The starting design is an 88-residue minibinder against a P-II family nitrogen regulator from Nitrososphaerota. All structures and outcomes described here are model predictions, not experimental findings.

Target sequence: MCFKSICAFSSMKRIEAIIQEDKLGLVVDELRASGVIGITTMQAQGIGAGDRPMLGGSRGTAKFMAPFNKLASVIIITDDQKVDSIVKTIMDTAHTGNAGDGKIFVTNVEDAFDIATKQGGKHII

Starting design: DELRRVFRRARRVIRRKFKRAGLEREAEELLRELRELRRLFRRHRDRPAYRRSLESLQFYFEMMSGGSAKPENVRELMRRQARRLEAQ

Modelled complex:
């Protein structure tokens, strides 16, 4: 009966945080300061979305005092044992208490492959 | 040198993002705080956190240049670096 070895092999997690874009810099800074490595970010509005016409007007003339803001995604692949601390860091850093602070999703990682070493399998991480 | 480049970029980005948006008083306050932070960096070149803190400023203002920003978040980022340098 092996508890730790099996749990370690099956415990890769993907953390994706969808947060306000203007919080991205603070979140990335705090994650790096806590020792998190391998942070991937993506600006949702800066990549595929042009203006936000659903906000009641054309770009530049509408009062973008609309409640909806530009978003960013932060992706971290990590050991399950680190998930709670990383989630807490993101939560505490991105929190304002207002609607639109974002959401954090945690999913299992079934397989991972290292392109540089060409090694595959669930244990490459 | 690297310190000068990072702070010059930060100053330029703050001016572009906030003065254009009609937030001139906030920009002036941030620029004053940035000057104080630069002095702090000059005094603490030998601290273990120096390089990491300088990189944090560089990364932040690079991200800010291409994205959205609020003055209070810029102020918070600068204060974090000051605390990290002084905690050593």
């Amino acid at each position: 009966m092996c508890f730790k070895s099996i749990c370690a092999f099956s415990s890769m997690k993907r953390i994706e945080a969808i947060i306000q874009e203007d919080k991205l810099g603070l979140v990335v800074d705090e994650l790096r300061a806590s020792g998190v490595i391998g942070i991937t970010t993506m600006q949702a509005q800066g990549i595929g979305a042009g203006d936000r016409p659903m906000l009641g007007g054309s770009r530049g003339t509408a009062k973008f005092m609309a409640p909806f803001n530009k978003l960013a995604s932060v992706i971290i692949i990590t050991d399950d044992q680190k998930v709670d601390s990383i989630v807490k860091t993101i939560m505490d850093t991105a929190h304002t208490g207002n609607a639109g602070d974002g959401k954090i999703f945690v999913t299992n990682v079934e397989d991972a492959f290292d392109i540089a070493t060409k090694q595959g399998g669930k244990h490459i991480i | 040198d690297e310190l000068r480049r990072v702070f010059r970029r930060a100053r330029r980005v703050i001016r572009r993002k906030f003065k254009r948006a009609g937030l001139e008083r906030e920009a002036e306050e941030l620029l004053r705080e940035l000057r104080e932070l630069r002095r702090l960096f000059r005094r603490h070149r030998d601290r273990p956190a120096y390089r990491r803190s300088l990189e944090s400023l560089q990364f932040y203002f690079e991200m800010m240049s291409g994205g959205s920003a609020k003055p209070e978040n810029v102020r918070e980022l600068m204060r974090r670096q000051a605390r990290r340098l002084e905690a050593q």

The binder's third and fourth helices lie against a helical stretch of the target. Binder Tyr60 and Met63 cover target Gly25, Phe59 rests on target Arg32, and Glu76 and Leu77 meet target Leu26. The target's acidic residues draw polar partners: Glu21 and Asp22 engage binder loop residues Ser68 and Lys70, while Asp29 and Glu30 form salt bridges with binder Arg80 and Arg84. Each candidate makes replacements in the binder and is compared with the working design, the best so far.

## Candidate 1

Replacing Ser56 with Thr and Ser68 with Ala brings a large predicted loss. The serines hydrogen-bond to target Asp29 and Glu21, respectively, and the variant has no reliable pose. Alanine lacks a hydroxyl and threonine adds branching, so either could be responsible.

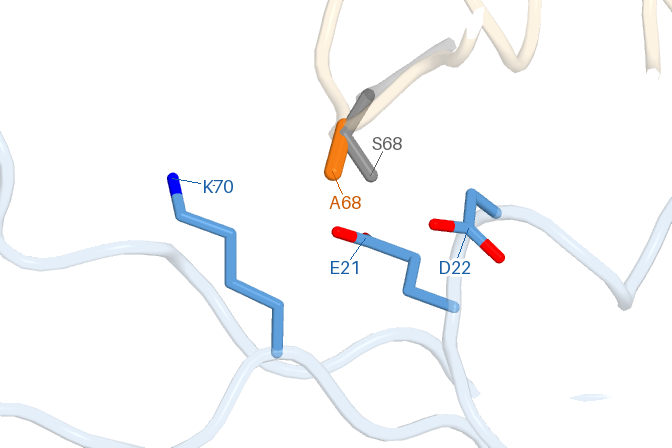
Ser68 to Ala near target Glu21 and Asp22, with the old side chain gray, the new one orange and target residues blue. Dashes in these pictures mark polar contacts in a single prediction; some don't hold up in repeat predictions, and the text doesn't count them.

## Candidate 2

With Leu77 to Phe and Arg80 to Asn, the binder is predicted to bind more tightly. Leucine touched target Leu26 and Asp29, whereas phenylalanine lies against Asp29. Asparagine trades arginine's salt bridges and Leu26 contacts for a hydrogen bond to target Glu30, and binder Ser56 gains one to target Arg32. The broad ring may outweigh the lost charge pairing. Both replacements enter the working design.

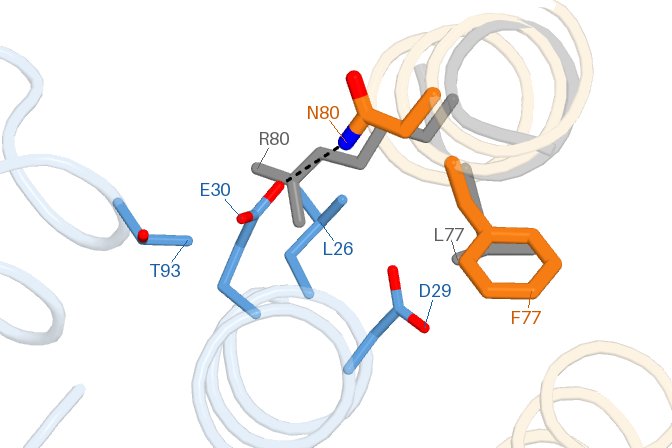
Leu77 to Phe and Arg80 to Asn beside target Leu26, Asp29 and Glu30.

## Candidate 3

Phe77 to Met with Asn80 to Pro is far inferior by the score. Packing on target Asp29 and hydrogen bonding to Glu30 give way to an uncertain placement. Proline may disrupt the fourth helix, though losing the ring could also matter.

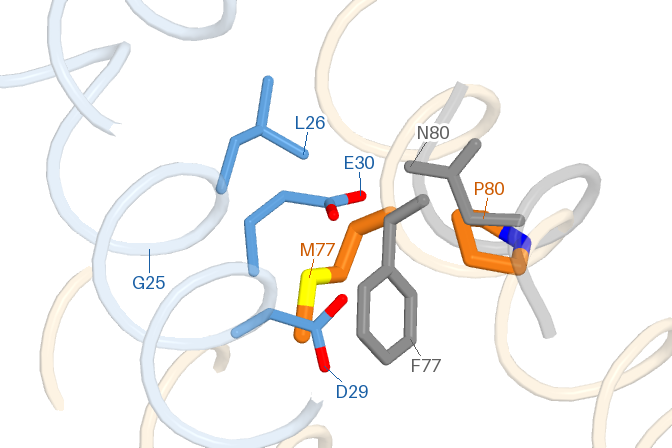
Phe77 to Met and Asn80 to Pro near target Leu26, Asp29 and Glu30.

## Candidate 4

Changing both Glu55 and Ser56 to Leu is computed to be highly unfavorable. Glu55 only grazes target Arg32, but Ser56 hydrogen-bonds to it and to Asp29. No dependable pose emerges, plausibly because leucines cannot satisfy these charged groups.

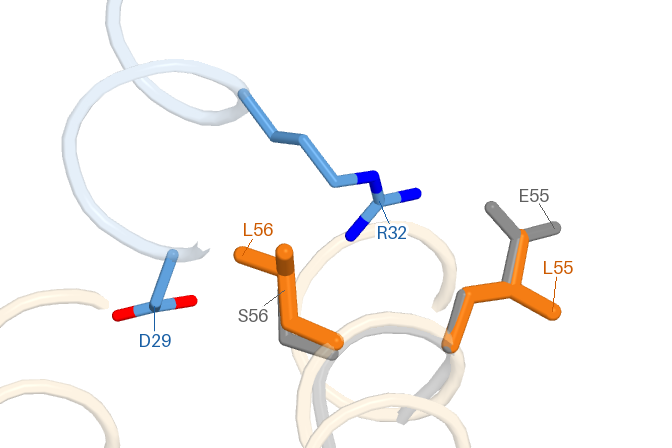
Glu55 to Leu and Ser56 to Leu, overlaid on the earlier pose, near target Asp29 and Arg32.

## Candidate 5

Gly67 to Ser and Glu76 to Ile together give a predicted gain. Glycine hardly reached target Glu21 and Gln43, while serine packs against Glu21. Isoleucine keeps the contact with target Leu26 and offers it a hydrophobic partner in place of a charge. Either may help, although binder Ser56 loses its bond to target Arg32. Both are carried forward.

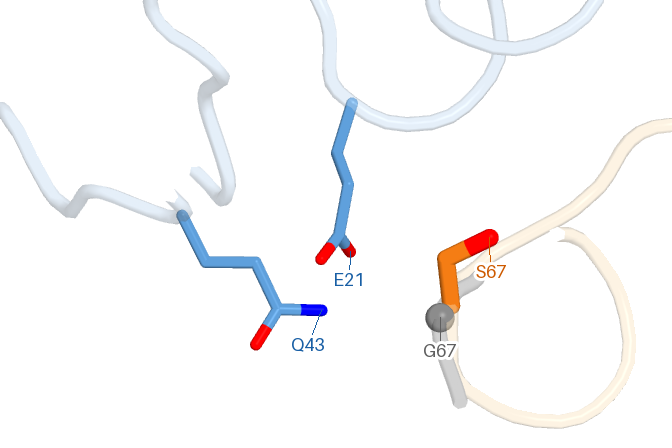
Gly67 to Ser beside target Glu21 and Gln43.

## Candidate 6

Ala21 to Gly with Asn80 to Arg leaves predicted binding about the same. Binder position 21 has no lasting target contact in either form. Arginine regains its salt bridges to target Asp29 and Glu30 and its hydrogen bond to the Leu26 backbone, yet the working design stands.

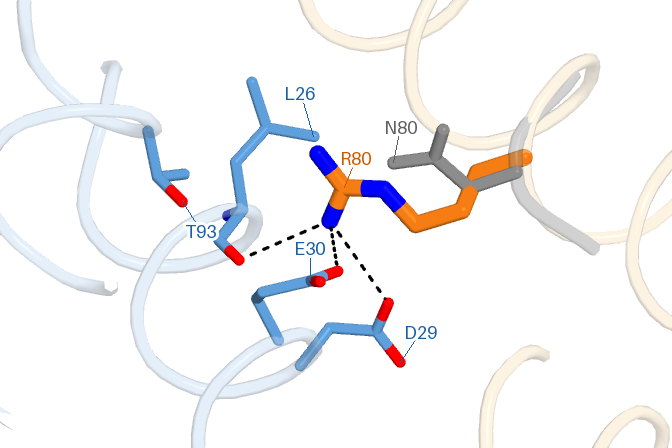
Asn80 to Arg near target Leu26, Asp29 and Glu30.

## Candidate 7

Asn80 to Arg alone is level by the score and is not kept. The same salt bridges return without benefit, perhaps because ordering and desolvating a long side chain offsets them. This suggests that Phe77 supplied the gain in candidate 2, although the background has since changed.

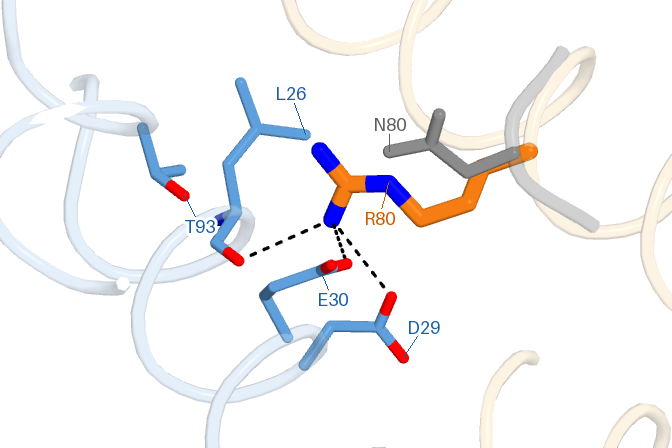
Asn80 to Arg, as a single replacement, beside target Leu26, Asp29 and Glu30.

## Candidate 8

The variant with Met63 to Tyr and Phe77 to Glu is predicted to bind much more weakly. The original residues pack against target Val28 and Asp29, respectively, and the variant cannot be placed with confidence. Tyrosine may crowd the target helix, and glutamate may repel Asp29.

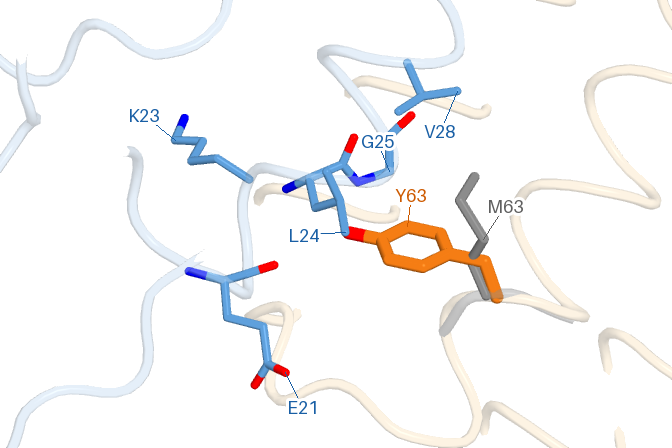
Met63 to Tyr, overlaid on the earlier pose, near target Leu24, Gly25 and Val28.

## Candidate 9

Gln81 to Asn makes little predicted difference and is set aside. The shorter amide loses its hydrogen bond to target Asp29, as does binder Ser56, while binder Arg84 gains contact with target Ala33. These bonds appear dispensable here.

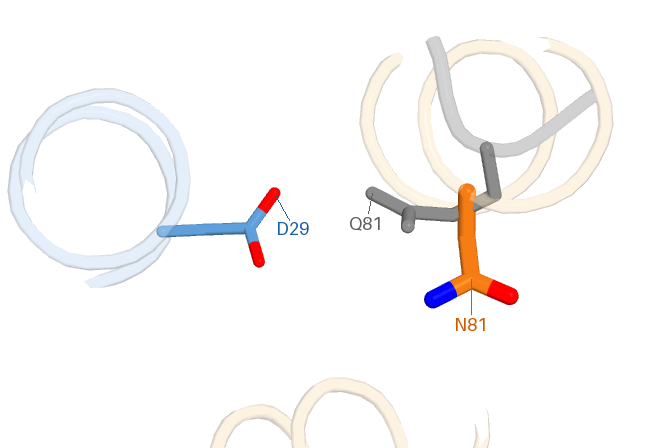
Gln81 to Asn near target Asp29.

## Candidate 10

A large predicted loss follows when binder Lys70 becomes Phe. Lysine both packs against target Asp22 and forms a salt bridge with it, and the variant finds no settled pose. The charge pair probably anchors the loop.

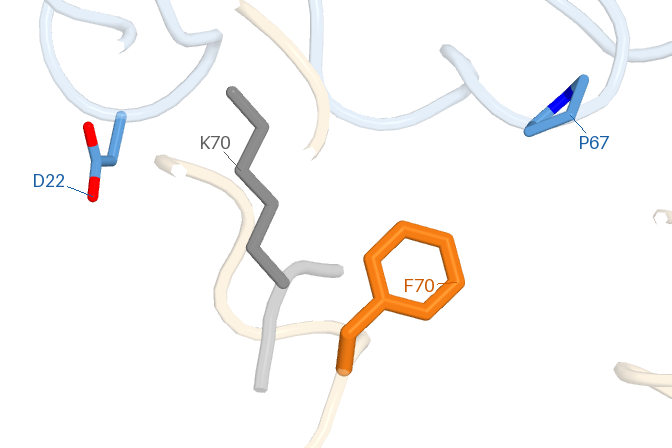
Binder Lys70 to Phe near target Asp22 and Pro67.

## Candidate 11

Phe59 to Tyr is computed to be roughly neutral. The ring's contact shifts from target Arg32 to Val28, apparently an even exchange, and Phe59 stays.

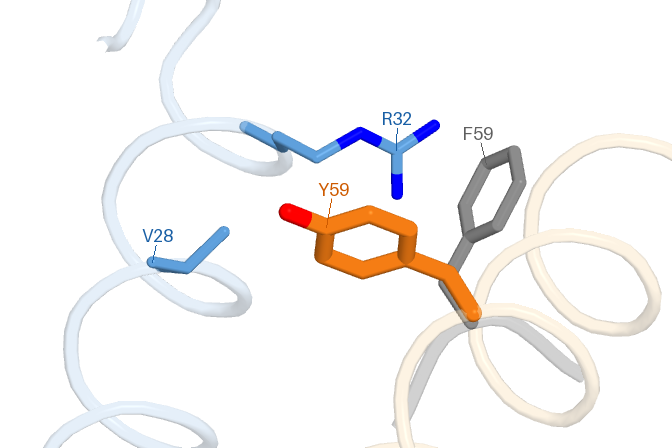
Phe59 to Tyr beside target Val28 and Arg32.

## Candidate 12

Arg84 to Glu is markedly inferior by the score. Salt bridges to target Asp29 and Glu30 vanish, and glutamate makes no lasting contact. Reversing the charge beside this acidic pair likely turns attraction into repulsion.

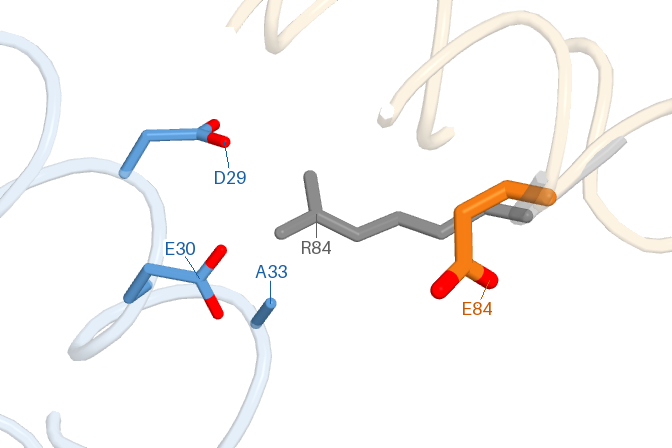
Arg84 to Glu near target Asp29, Glu30 and Ala33.

## Candidate 13

Tyr60 to Leu with Gly66 to Thr is predicted to bind more weakly. Leucine still covers target Gly25, and threonine keeps the backbone hydrogen bond to target Gln43. Binder Glu55 gains a salt bridge to target Arg32, while binder Asn73 loses its bond to target Lys23. These shifts do not clearly explain the decline.

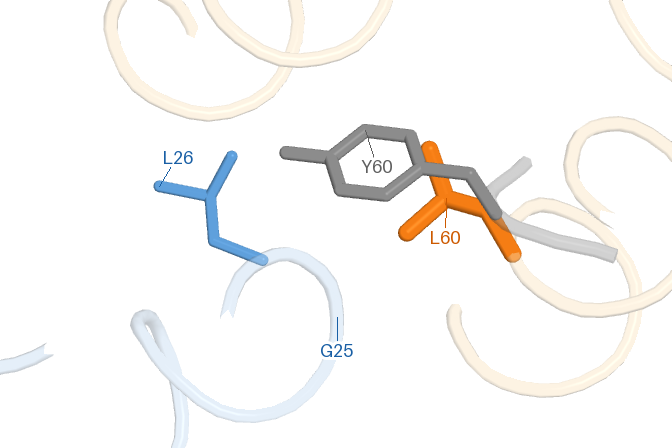
Tyr60 to Leu beside target Gly25 and Leu26.

## Candidate 14

Phe59 to Pro is computed to be unfavorable. Proline scarcely reaches target Arg32. Binder Ser56 loses its hydrogen bond to target Asp29, and binder Asn73 now packs against target Asp22 instead of bonding to its backbone. Such scattered changes suggest a distorted third helix.

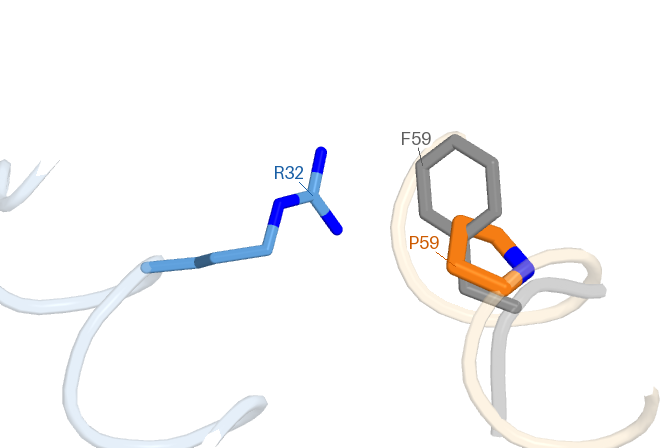
Phe59 to Pro near target Arg32.

## Candidate 15

Phe59 to Val with Asn80 to Gln yields no clear predicted change and is not adopted. Valine only brushes target Arg32, which gains a salt bridge from binder Glu55, and glutamine preserves the hydrogen bond to target Glu30. The ring seems expendable, so proline's cost probably came from the backbone.

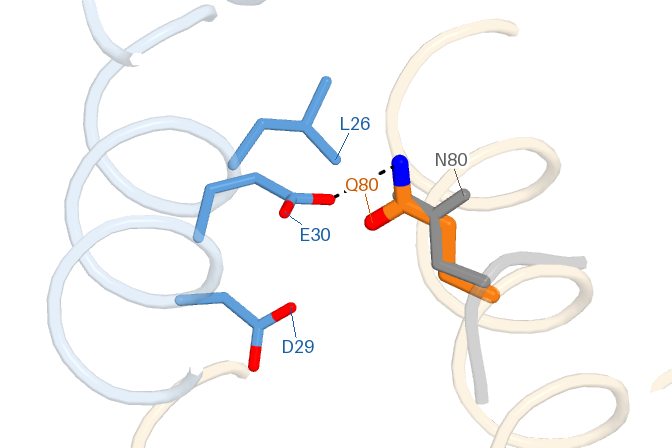
Asn80 to Gln beside target Leu26, Asp29 and Glu30.

## Candidate 16

Phe77 to Gly produces a steep predicted loss. The ring's packing on target Asp29 disappears, and glycine hardly meets Leu26. Binder Tyr60 picks up contact with Asp29, but binder Ser67 loses its contact with target Glu21. Glycine probably leaves a gap and loosens the helix.

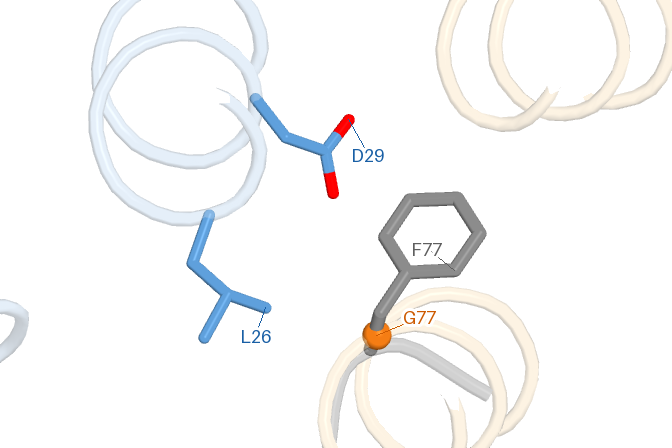
Phe77 to Gly near target Leu26 and Asp29.

## Candidate 17

Asn73 to Tyr with Ile76 to Phe is inferior by the score. Both rings pack against target Leu26, and tyrosine also touches Asp22 and Lys23. However, asparagine's hydrogen bonds to Lys23 and the Asp22 backbone are gone. Bulk may be a poor substitute for them, though Phe76 could share the blame.

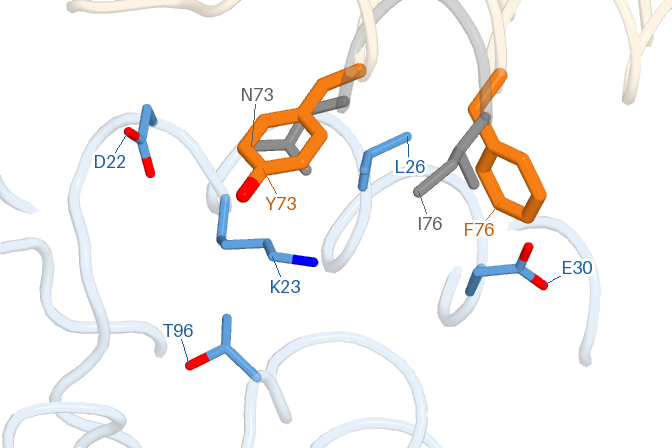
Asn73 to Tyr and Ile76 to Phe near target Asp22, Lys23 and Leu26.

## Candidate 18

With Ser56 to Thr and Ser68 to Arg, predicted binding is much weaker. Threonine packs against target Asp29 and hydrogen-bonds to Arg32 instead. Arginine keeps the backbone bond to target Glu21 but loses the side-chain one, and lies against the like-charged target Lys70. Binder Asn73 also leaves target Lys23. As in candidate 1, the loss of Ser68 cannot be separated from the arrival of Thr56.

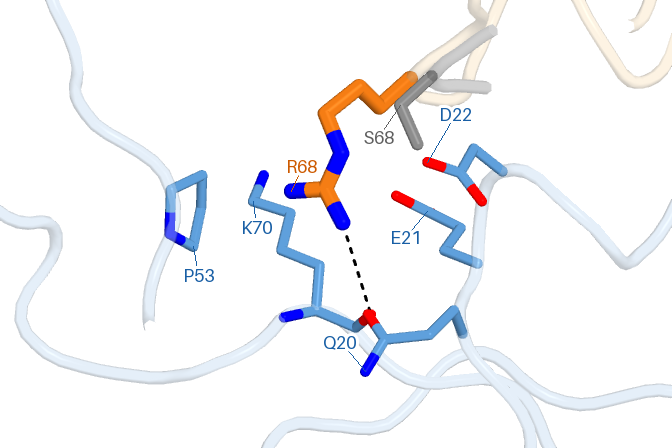
Ser68 to Arg near target Glu21, Asp22 and Lys70.

## Candidate 19

Ser67 to Thr is computed to be favorable and joins the working design. Both residues pack against target Glu21, so the contacts offer no clear explanation. The added methyl group may improve the fit or steady the loop.

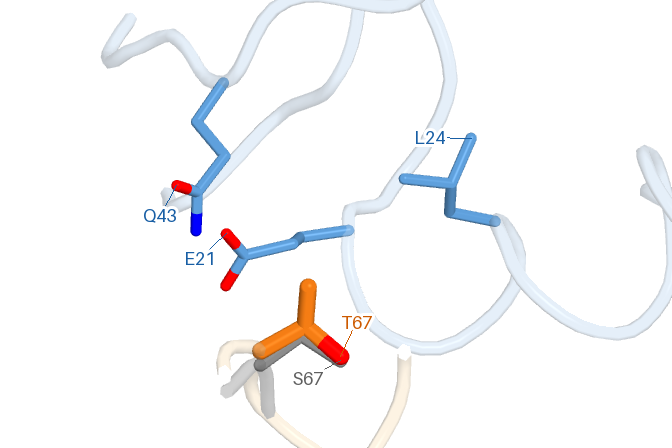
Ser67 to Thr beside target Glu21, Leu24 and Gln43.

## What the target asks of a binder

The best design overall carries Thr67, Ile76, Phe77 and Asn80. It has a confidently modelled interface and is far superior to the start by the score.

Final design: DELRRVFRRARRVIRRKFKRAGLEREAEELLRELRELRRLFRRHRDRPAYRRSLESLQFYFEMMSGTSAKPENVRIFMRNQARRLEAQ

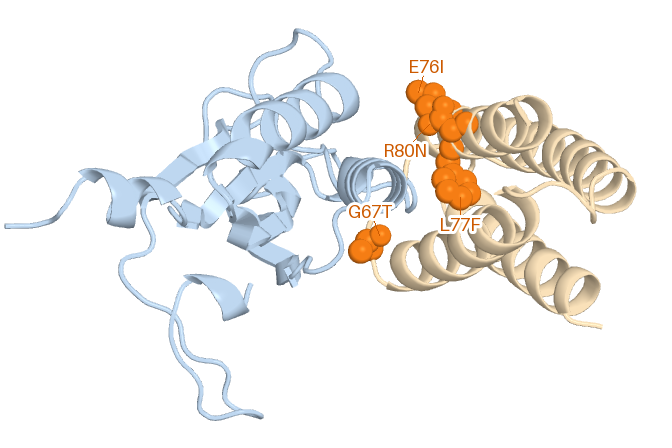
The final complex, with the target pale blue, the binder pale orange and side chains that differ from the start as orange spheres.

The predictions favor positive charges at binder positions 70 and 84, facing target Asp22 and the Asp29 and Glu30 pair. They also favor a large hydrophobic residue such as Phe77 against target Asp29, and Thr67 against target Glu21.

Paired replacements give more tentative support to binder Ile76 on target Leu26, and to Tyr60 and Met63 over target Gly25. The same holds for the small hydrogen-bonding residues Ser56, Ser68 and Asn73, which meet target Asp29, Glu21 and Lys23, respectively.

Binder position 80 accepts Asn, Gln or Arg, position 59 accepts Phe, Tyr or Val, and position 81 accepts Gln or Asn. The predictions argue against proline in the contacting helices, glycine at position 77, acidic residues facing target Asp29 and Glu30, and bulky hydrophobic groups in place of the polar anchors.